Shaping a minibinder against an OmpR-family response regulator

A tryptophan, with its broad indole ring, sits in a loop at one end of the site considered here. The rest of the site is mostly helical and mixes charged side chains with a patch of leucines and isoleucines. The target is a putative two-component response transcriptional regulator of the OmpR family. All structures and changes in binding described here came from computation, not measurement.

Target sequence: MMSSHNATVATDAALPGNARILCVEDDREIASLITEVLQDHGFSPRFVASAAAMNDLLQREPFDLIMLDLMLPDEDGMSICRRLRQTSGVPIIMVTAKGEDIDRILGLELGADDYVVKPFNPRELVARIRALLRRAQGYSGAMGTRRLSPMRFDGWRIDPTTRSLADPEGVKITLTSAEFDILLAFCRNSGRVMSREQLIELAHGGQAGPVERSIDVHISRIRQKIEPGAKSWSMIKTVRLGGYVFTPRVETIDDGH

Starting binder, 63 residues: NSYYETAKKLKEEKLEYLERLYKMLDENAGDPENADSIKEEIKYIKDILKMLDELIEELEKEQ

Structure prediction before any mutation:
Amino acid sequence: MMSSHNATVATDAALPGNARILCVEDDREIASLITEVLQDHGFSPRFVASAAAMNDLLQREPFDLIMLDLMLPDEDGMSICRRLRQTSGVPIIMVTAKGEDIDRILGLELGADDYVVKPFNPRELVARIRALLRRAQGYSGAMGTRRLSPMRFDGWRIDPTTRSLADPEGVKITLTSAEFDILLAFCRNSGRVMSREQLIELAHGGQAGPVERSIDVHISRIRQKIEPGAKSWSMIKTVRLGGYVFTPRVETIDDGH
Amino acid sequence: NSYYETAKKLKEEKLEYLERLYKMLDENAGDPENADSIKEEIKYIKDILKMLDELIEELEKEQ
């Protein structure tokens, strides 16, 4: 049985100021620091020290974002991220002491939405969490109803309200939070060249970090999900020195209610 | 070790993808814009594979 707050959790507990953050970190001093920083900024952190403890907790409670350390005692964070992405698009921020480009790129390639290098700036951490939570929850009372209407392109259906993607045969396709936001931005700007900077702003809040190539990772992963086995790319095209463009005609679906 | 196995699995997946990209490039030789897009992706994947090879080598020294 889902928690007693199933419908309410999606509305109340998912708000950025009260969001439930699962922190997977085996260093108690780092965990205490993260907990303090997150509580000071109105989040609801929960802490576990291993992959096994994480798995147990995820079976019992929903979370709005996972902070995942790369170096855990029982399973590496990369393996965990790959496994979680088989069934969930939940926002994942990798937390790593390894600041090399390959470690950061690997995390994104395996499905993390963002990363933070230890030792980290508390303000940067909070900003990255807020960016992912705001986009993952997409809907607010301030947004116009038209921006929340489902859209269709080349038989695909994308729904901003449920943050879901279905292929032309109706099969749901799992996207990470960052991948969904990028694809949604493309759908809303079909035909317009979008620079890497514009896409970073939409996916990571503009302050996402020093790895400029993160957008290329997300684009590569999206292409493999929406144009698998294609003889040529017809949806997302690279514009040399300019960025990327989404070429399908996009139609808003108005169900009439 | 888990990280080493994860890196090796990703390398295998990227090698398979690279093969598909080369086939795609051949089929798009007459379309310069599409070919350029595919070449940029091939370059990206080759850079990833080079980084993966270096990582795997380092992890093997730890075994």

The binder met the target with two helices. At the outset, its Leu21, Met24, Ser37, Ile38 and Glu41 surrounded the target's tryptophan, Trp233, while its Ile48, Met51 and Leu52 lay against the target's Ile102, Ile105 and Leu106. Each mutant was built from, and compared with, the best design so far, called the incumbent. All mutations were in the binder.

E27T+I48M was predicted to be neutral for binding. Thr27 only grazed the target's Lys231, which Glu27 had rested against, and Met48 leaned on the target's Glu109 instead of Ile105. The starting design remained the incumbent.

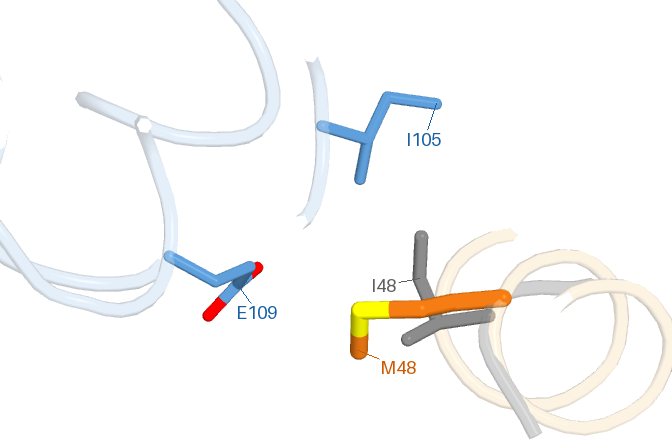
I48M near the target's Ile105 and Glu109, with the old side chain gray, the new one orange and target residues blue. Dashes in these pictures mark polar contacts in a single prediction; the text follows the consensus of the predictions, so the two can differ.

With N34F, the binder appeared in the model to bind just as tightly. Asn34 had only skimmed the tryptophan loop, whereas the phenyl ring lay against the target's Ser232, Trp233 and Ser234. The binder's Asn28 lost its hydrogen bond to that loop's backbone, perhaps cancelling any gain. The mutation was not kept.

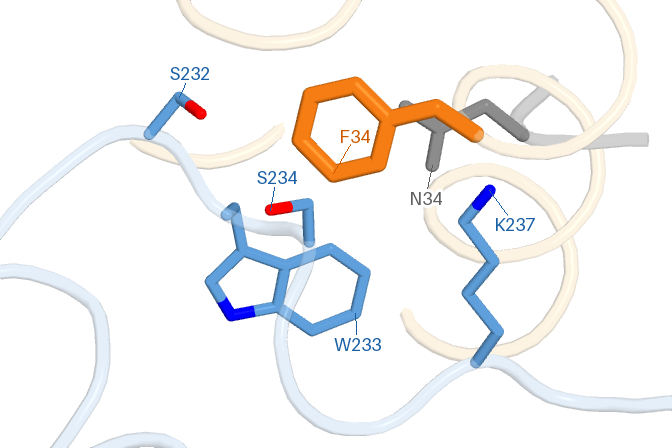
N34F beside the target's Ser232, Trp233, Ser234 and Lys237.

R20F+L55A retained the incumbent's predicted affinity. Arg20 had been at the fringe of the target's Gln224, and Phe20 settled on Gly229. Position 55 traded a faint contact with the target's Leu106 for one with Ile102. Neither original residue had been much engaged, and neither mutation was adopted.

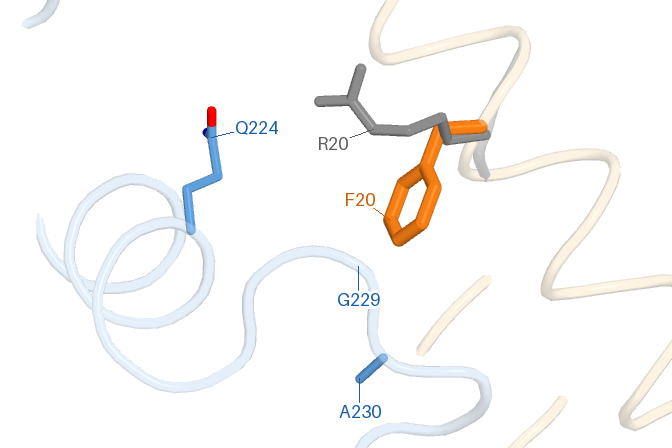
R20F with the target's Gln224, Gly229 and Ala230.

Per the model, M24K+S37D probably boosted affinity. Ser37 had touched Trp233 and hydrogen-bonded to the backbone of the target's Thr238. Asp37 kept both interactions and added a salt bridge to the target's Arg223 and hydrogen bonds to Trp233 and Thr238. Lys24 kept only Trp233 of methionine's loop contacts. Elsewhere, the binder's Arg20 paired with the target's Glu227, and its Asn34 hydrogen-bonded to Lys237. A carboxylate suits a spot lined with hydrogen-bond donors and positive charge, though neither mutation was tested alone. This mutant became the incumbent.

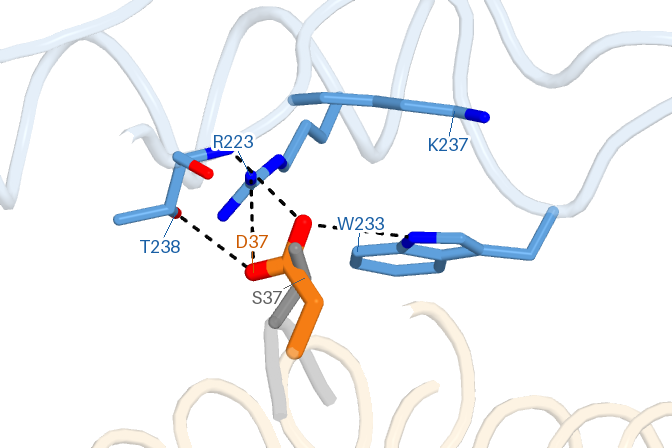
S37D among the target's Arg223, Trp233, Lys237 and Thr238.

For T6L+D37V, binding was expected to be weaker than the incumbent's. Leu6 lay against the target's Met78, Ser79 and Arg82, where threonine had met Ser79 and Leu110. Val37 still touched Trp233, but a hydrocarbon side chain cannot make aspartate's salt bridge or hydrogen bonds. That loss was the likelier cause, and the pair was dropped.

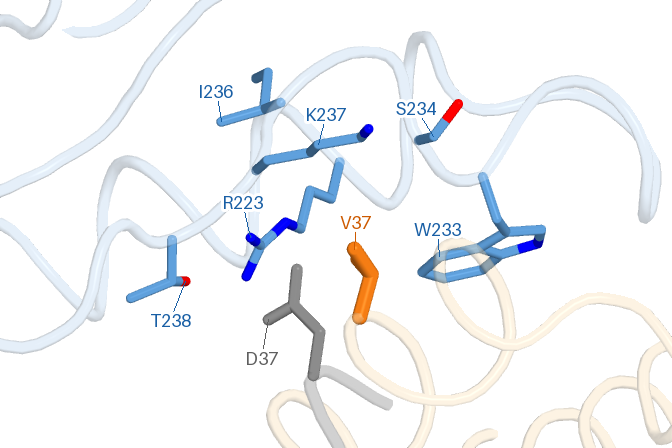
D37V with the target's Arg223, Trp233, Lys237, Thr238 and nearby residues.

Y17M was predicted to be unfavorable for binding and was discarded. Methionine touched the target's Gln224 just as tyrosine had, although the neighboring Arg20 lost its salt bridge to Glu227. The rigid ring may have supported this region better than a flexible chain, but the contacts did not settle the matter.

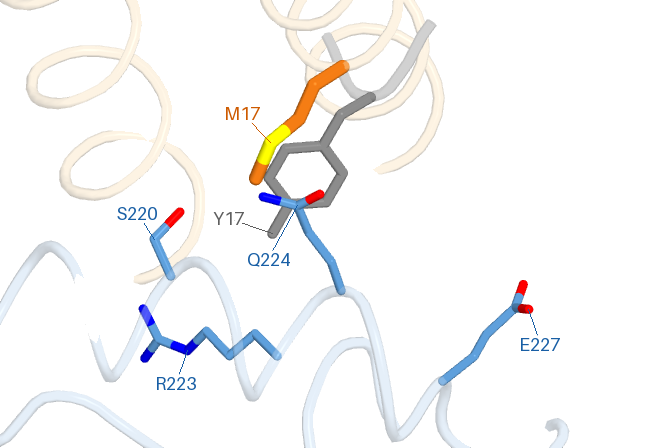
Y17M near the target's Ser220, Arg223, Gln224 and Glu227.

With N28I+M51V, the modelled binder appeared to hold the target less tightly. Asn28 had brushed Trp233, and Ile28 found no lasting partner. Met51 had spanned the target's Ile102 and Ile105, but the shorter valine reached only Ile102. The binder's Asp37 also lost its hydrogen bond to Trp233. Thinner hydrophobic coverage may have contributed, and the incumbent stood.

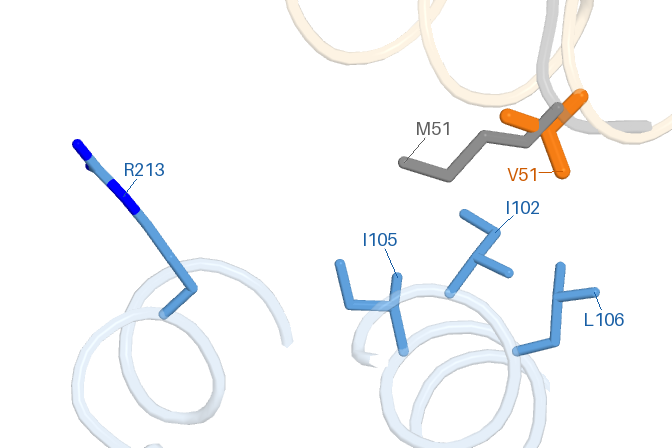
M51V with the target's Ile102, Ile105, Leu106 and Arg213.

Y44F+D47S improved predicted affinity over the incumbent. Tyr44 had hydrogen-bonded to the target's Glu109 while lying on Val217 and Ser220. Phe44 gave up that bond but extended its contacts to Arg213 and Asp216, suggesting that the ring mattered more than the hydroxyl. Asp47 had had no stable partner, and Ser47 just reached Arg213. The credit could not be divided, and both mutations were carried forward.

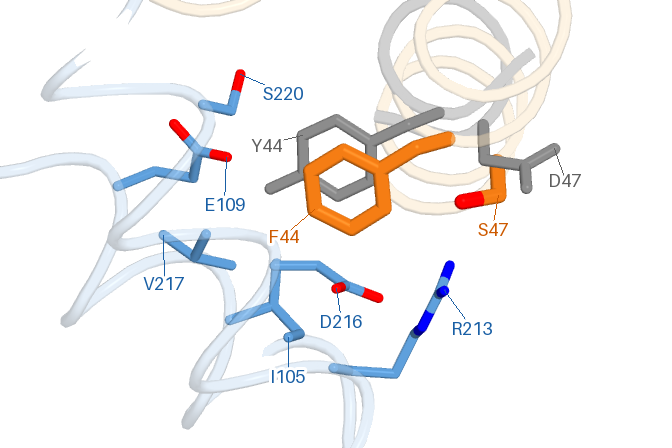
Y44F+D47S with target residues including Glu109, Arg213, Asp216, Val217 and Ser220.

According to the model, L10H+E41D probably lowered affinity. His10 preserved leucine's contacts with the target's Leu106, Glu109 and Leu110 and added a hydrogen bond to Glu109, but put a polar ring against leucines. Asp41, a methylene shorter than glutamate, kept the salt bridge to the target's Arg223 but lost the hydrogen bond to Ser220. Either could have been costly, and neither was kept.

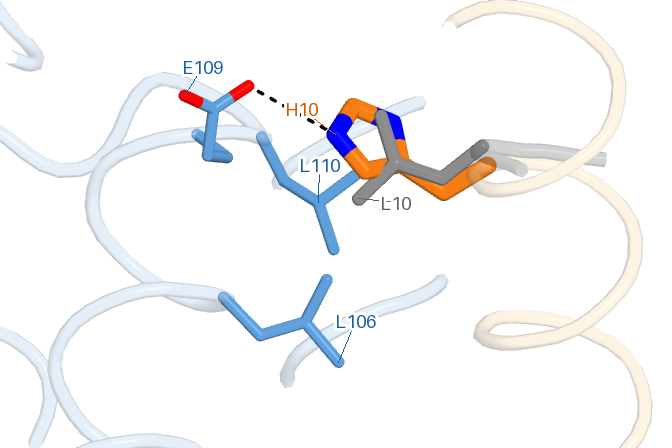
L10H against the target's Leu106, Glu109 and Leu110.

For Y17N+N34Y, binding was expected to be far weaker than the incumbent's, and the pair was rejected. It removed the ring beside the target's Gln224 and the amide that bonded to Lys237. The binder could not be placed reliably on the target, so there were no new contacts to interpret.

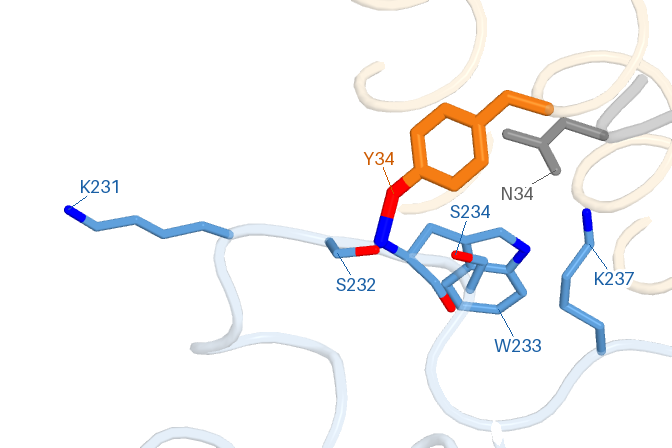
N34Y with the target's Lys231, Ser232, Trp233, Ser234 and Lys237.

D37E+I48M was predicted to be strongly unfavorable and was set aside. Glu37 kept the links to the target's Arg223 and Thr238 and added a salt bridge to Lys237, but lost the hydrogen bond to Trp233. Met48 again leaned on the target's Glu109, which isoleucine had only grazed. Since I48M had been tolerated in an earlier pair, suspicion fell on the longer acid: the same charge may not suffice when the geometry changes.

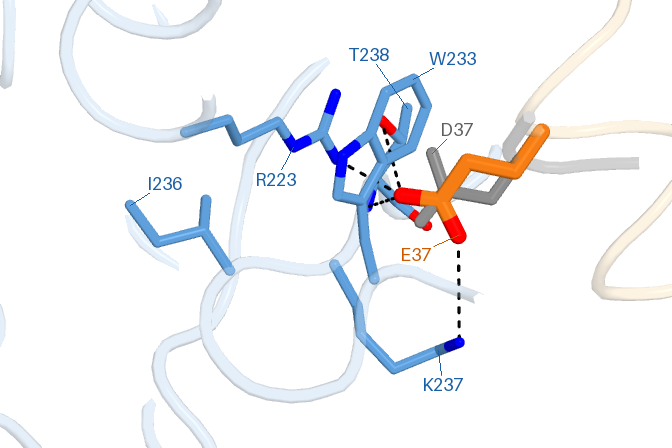
D37E among the target's Arg223, Trp233, Ile236, Lys237 and Thr238.

With N34I+I38V, the binder appeared to bind less tightly in the prediction. Both positions still touched Trp233, but Ile34 could not hydrogen-bond to the target's Lys237, and valine offered the indole less surface than isoleucine. Either might explain the decline, and the incumbent was unchanged.

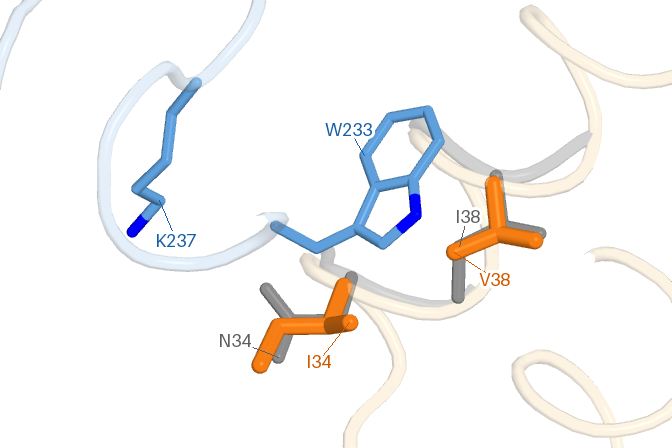
N34I+I38V beside the target's Trp233 and Lys237.

Y17L+I38Y sharply diminished predicted affinity and was not adopted. Leu17 still met the target's Gln224. Tyr38 kept isoleucine's contact with Trp233, reached Ser232 and hydrogen-bonded to the tryptophan's backbone. However, the binder's Asn34 lost touch with Trp233, and Asp37 lost its hydrogen bond to it. The bulky ring may have disturbed its neighbors, though replacing Tyr17 had already been unfavorable alone.

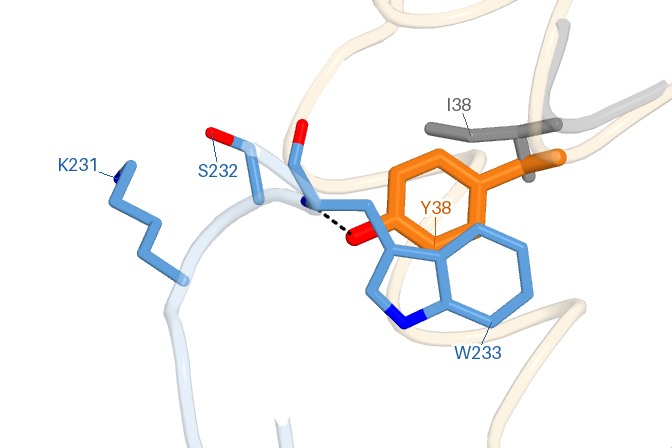
I38Y with the target's Lys231, Ser232 and Trp233.

Per the model, N34K+E41D probably lowered affinity a great deal. Lys34 stayed on Trp233 but replaced a hydrogen bond to the target's Lys237 with a nearby like charge. Asp41 again held Arg223 and missed Ser220, and this time lost Trp233 too. Glutamate's extra reach seemed useful, although E41D was never tested alone. The pair was dropped.

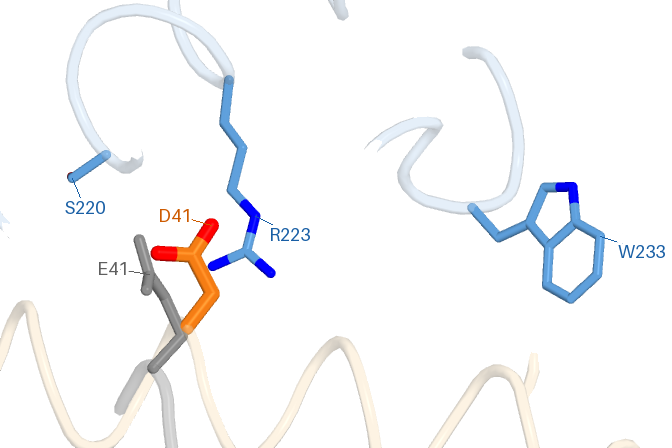
E41D with the target's Ser220, Arg223 and Trp233.

For Y3G+R20Y, binding was expected to be on par with the incumbent's. Tyr3 had hydrogen-bonded to the target's Asp76 and Asp103 and rested on Met78 and Leu106, whereas glycine made only glancing contacts. Tyr20 exchanged arginine's salt bridge with the target's Glu227 for a hydrogen bond to its backbone and contact with Pro228. Either these interactions mattered little or gains offset losses. The incumbent stayed.

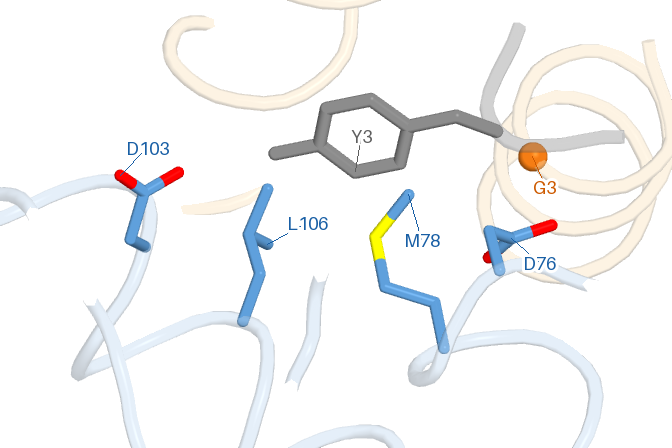
Y3G near the target's Asp76, Met78, Asp103 and Leu106.

L55V was predicted to be favorable for binding and was kept. Leu55 had touched only the target's Ile102, while valine met both Ile102 and Leu106. Although the binder's Tyr3 and Leu10 lost some contacts, the compact, branched side chain apparently fitted this hydrophobic patch better.

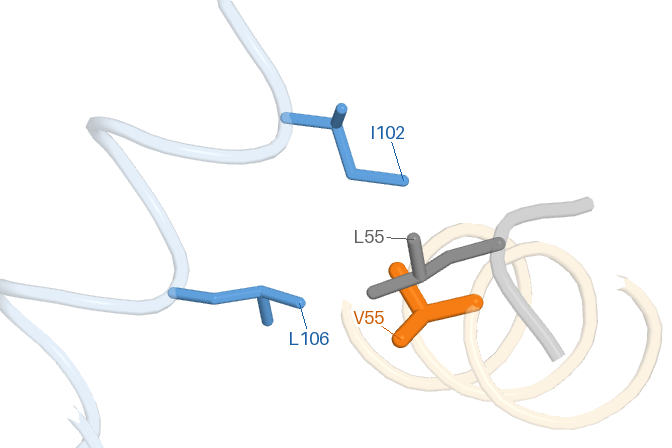
L55V against the target's Ile102 and Leu106.

The best design overall thus carried M24K+S37D+Y44F+D47S+L55V. It was predicted to bind far better than the starting design, with a confidently modelled interface.

Final sequence: NSYYETAKKLKEEKLEYLERLYKKLDENAGDPENADDIKEEIKFIKSILKMLDEVIEELEKEQ

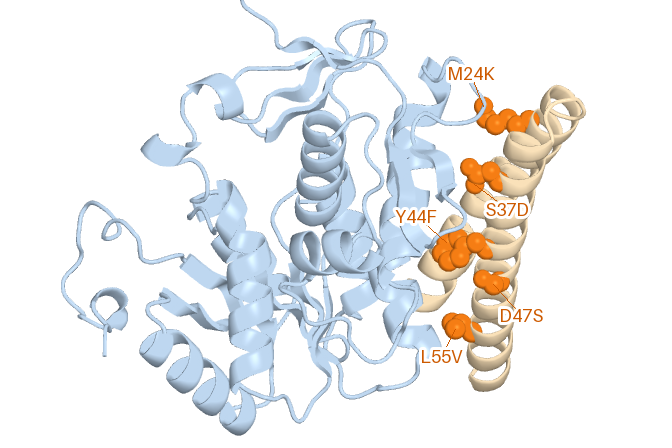
The final complex, with the target pale blue, the binder pale orange and side chains that differ from the start as orange spheres.

Taken together, the predictions favored a close fit around the target's Trp233, Arg223 and Thr238, with binder residues Asp37 and Glu41 as acids of particular lengths, Ile38 against the indole and Asn34 bonding to Lys237. They favored aromatic rings at binder positions 17 and 44, tyrosine beside the target's Gln224 and phenylalanine over Val217. On the target's Ile102, Ile105 and Leu106, they favored hydrophobic side chains, long at binder position 51 and compact at 55. Binder positions 3, 20 and 27 seemed more forgiving. Much of this evidence came from paired mutations, but it argued against replacing Tyr17, removing the charge at 37, changing the length of either acid, resizing Ile38, or breaking the link to Lys237 once it had formed.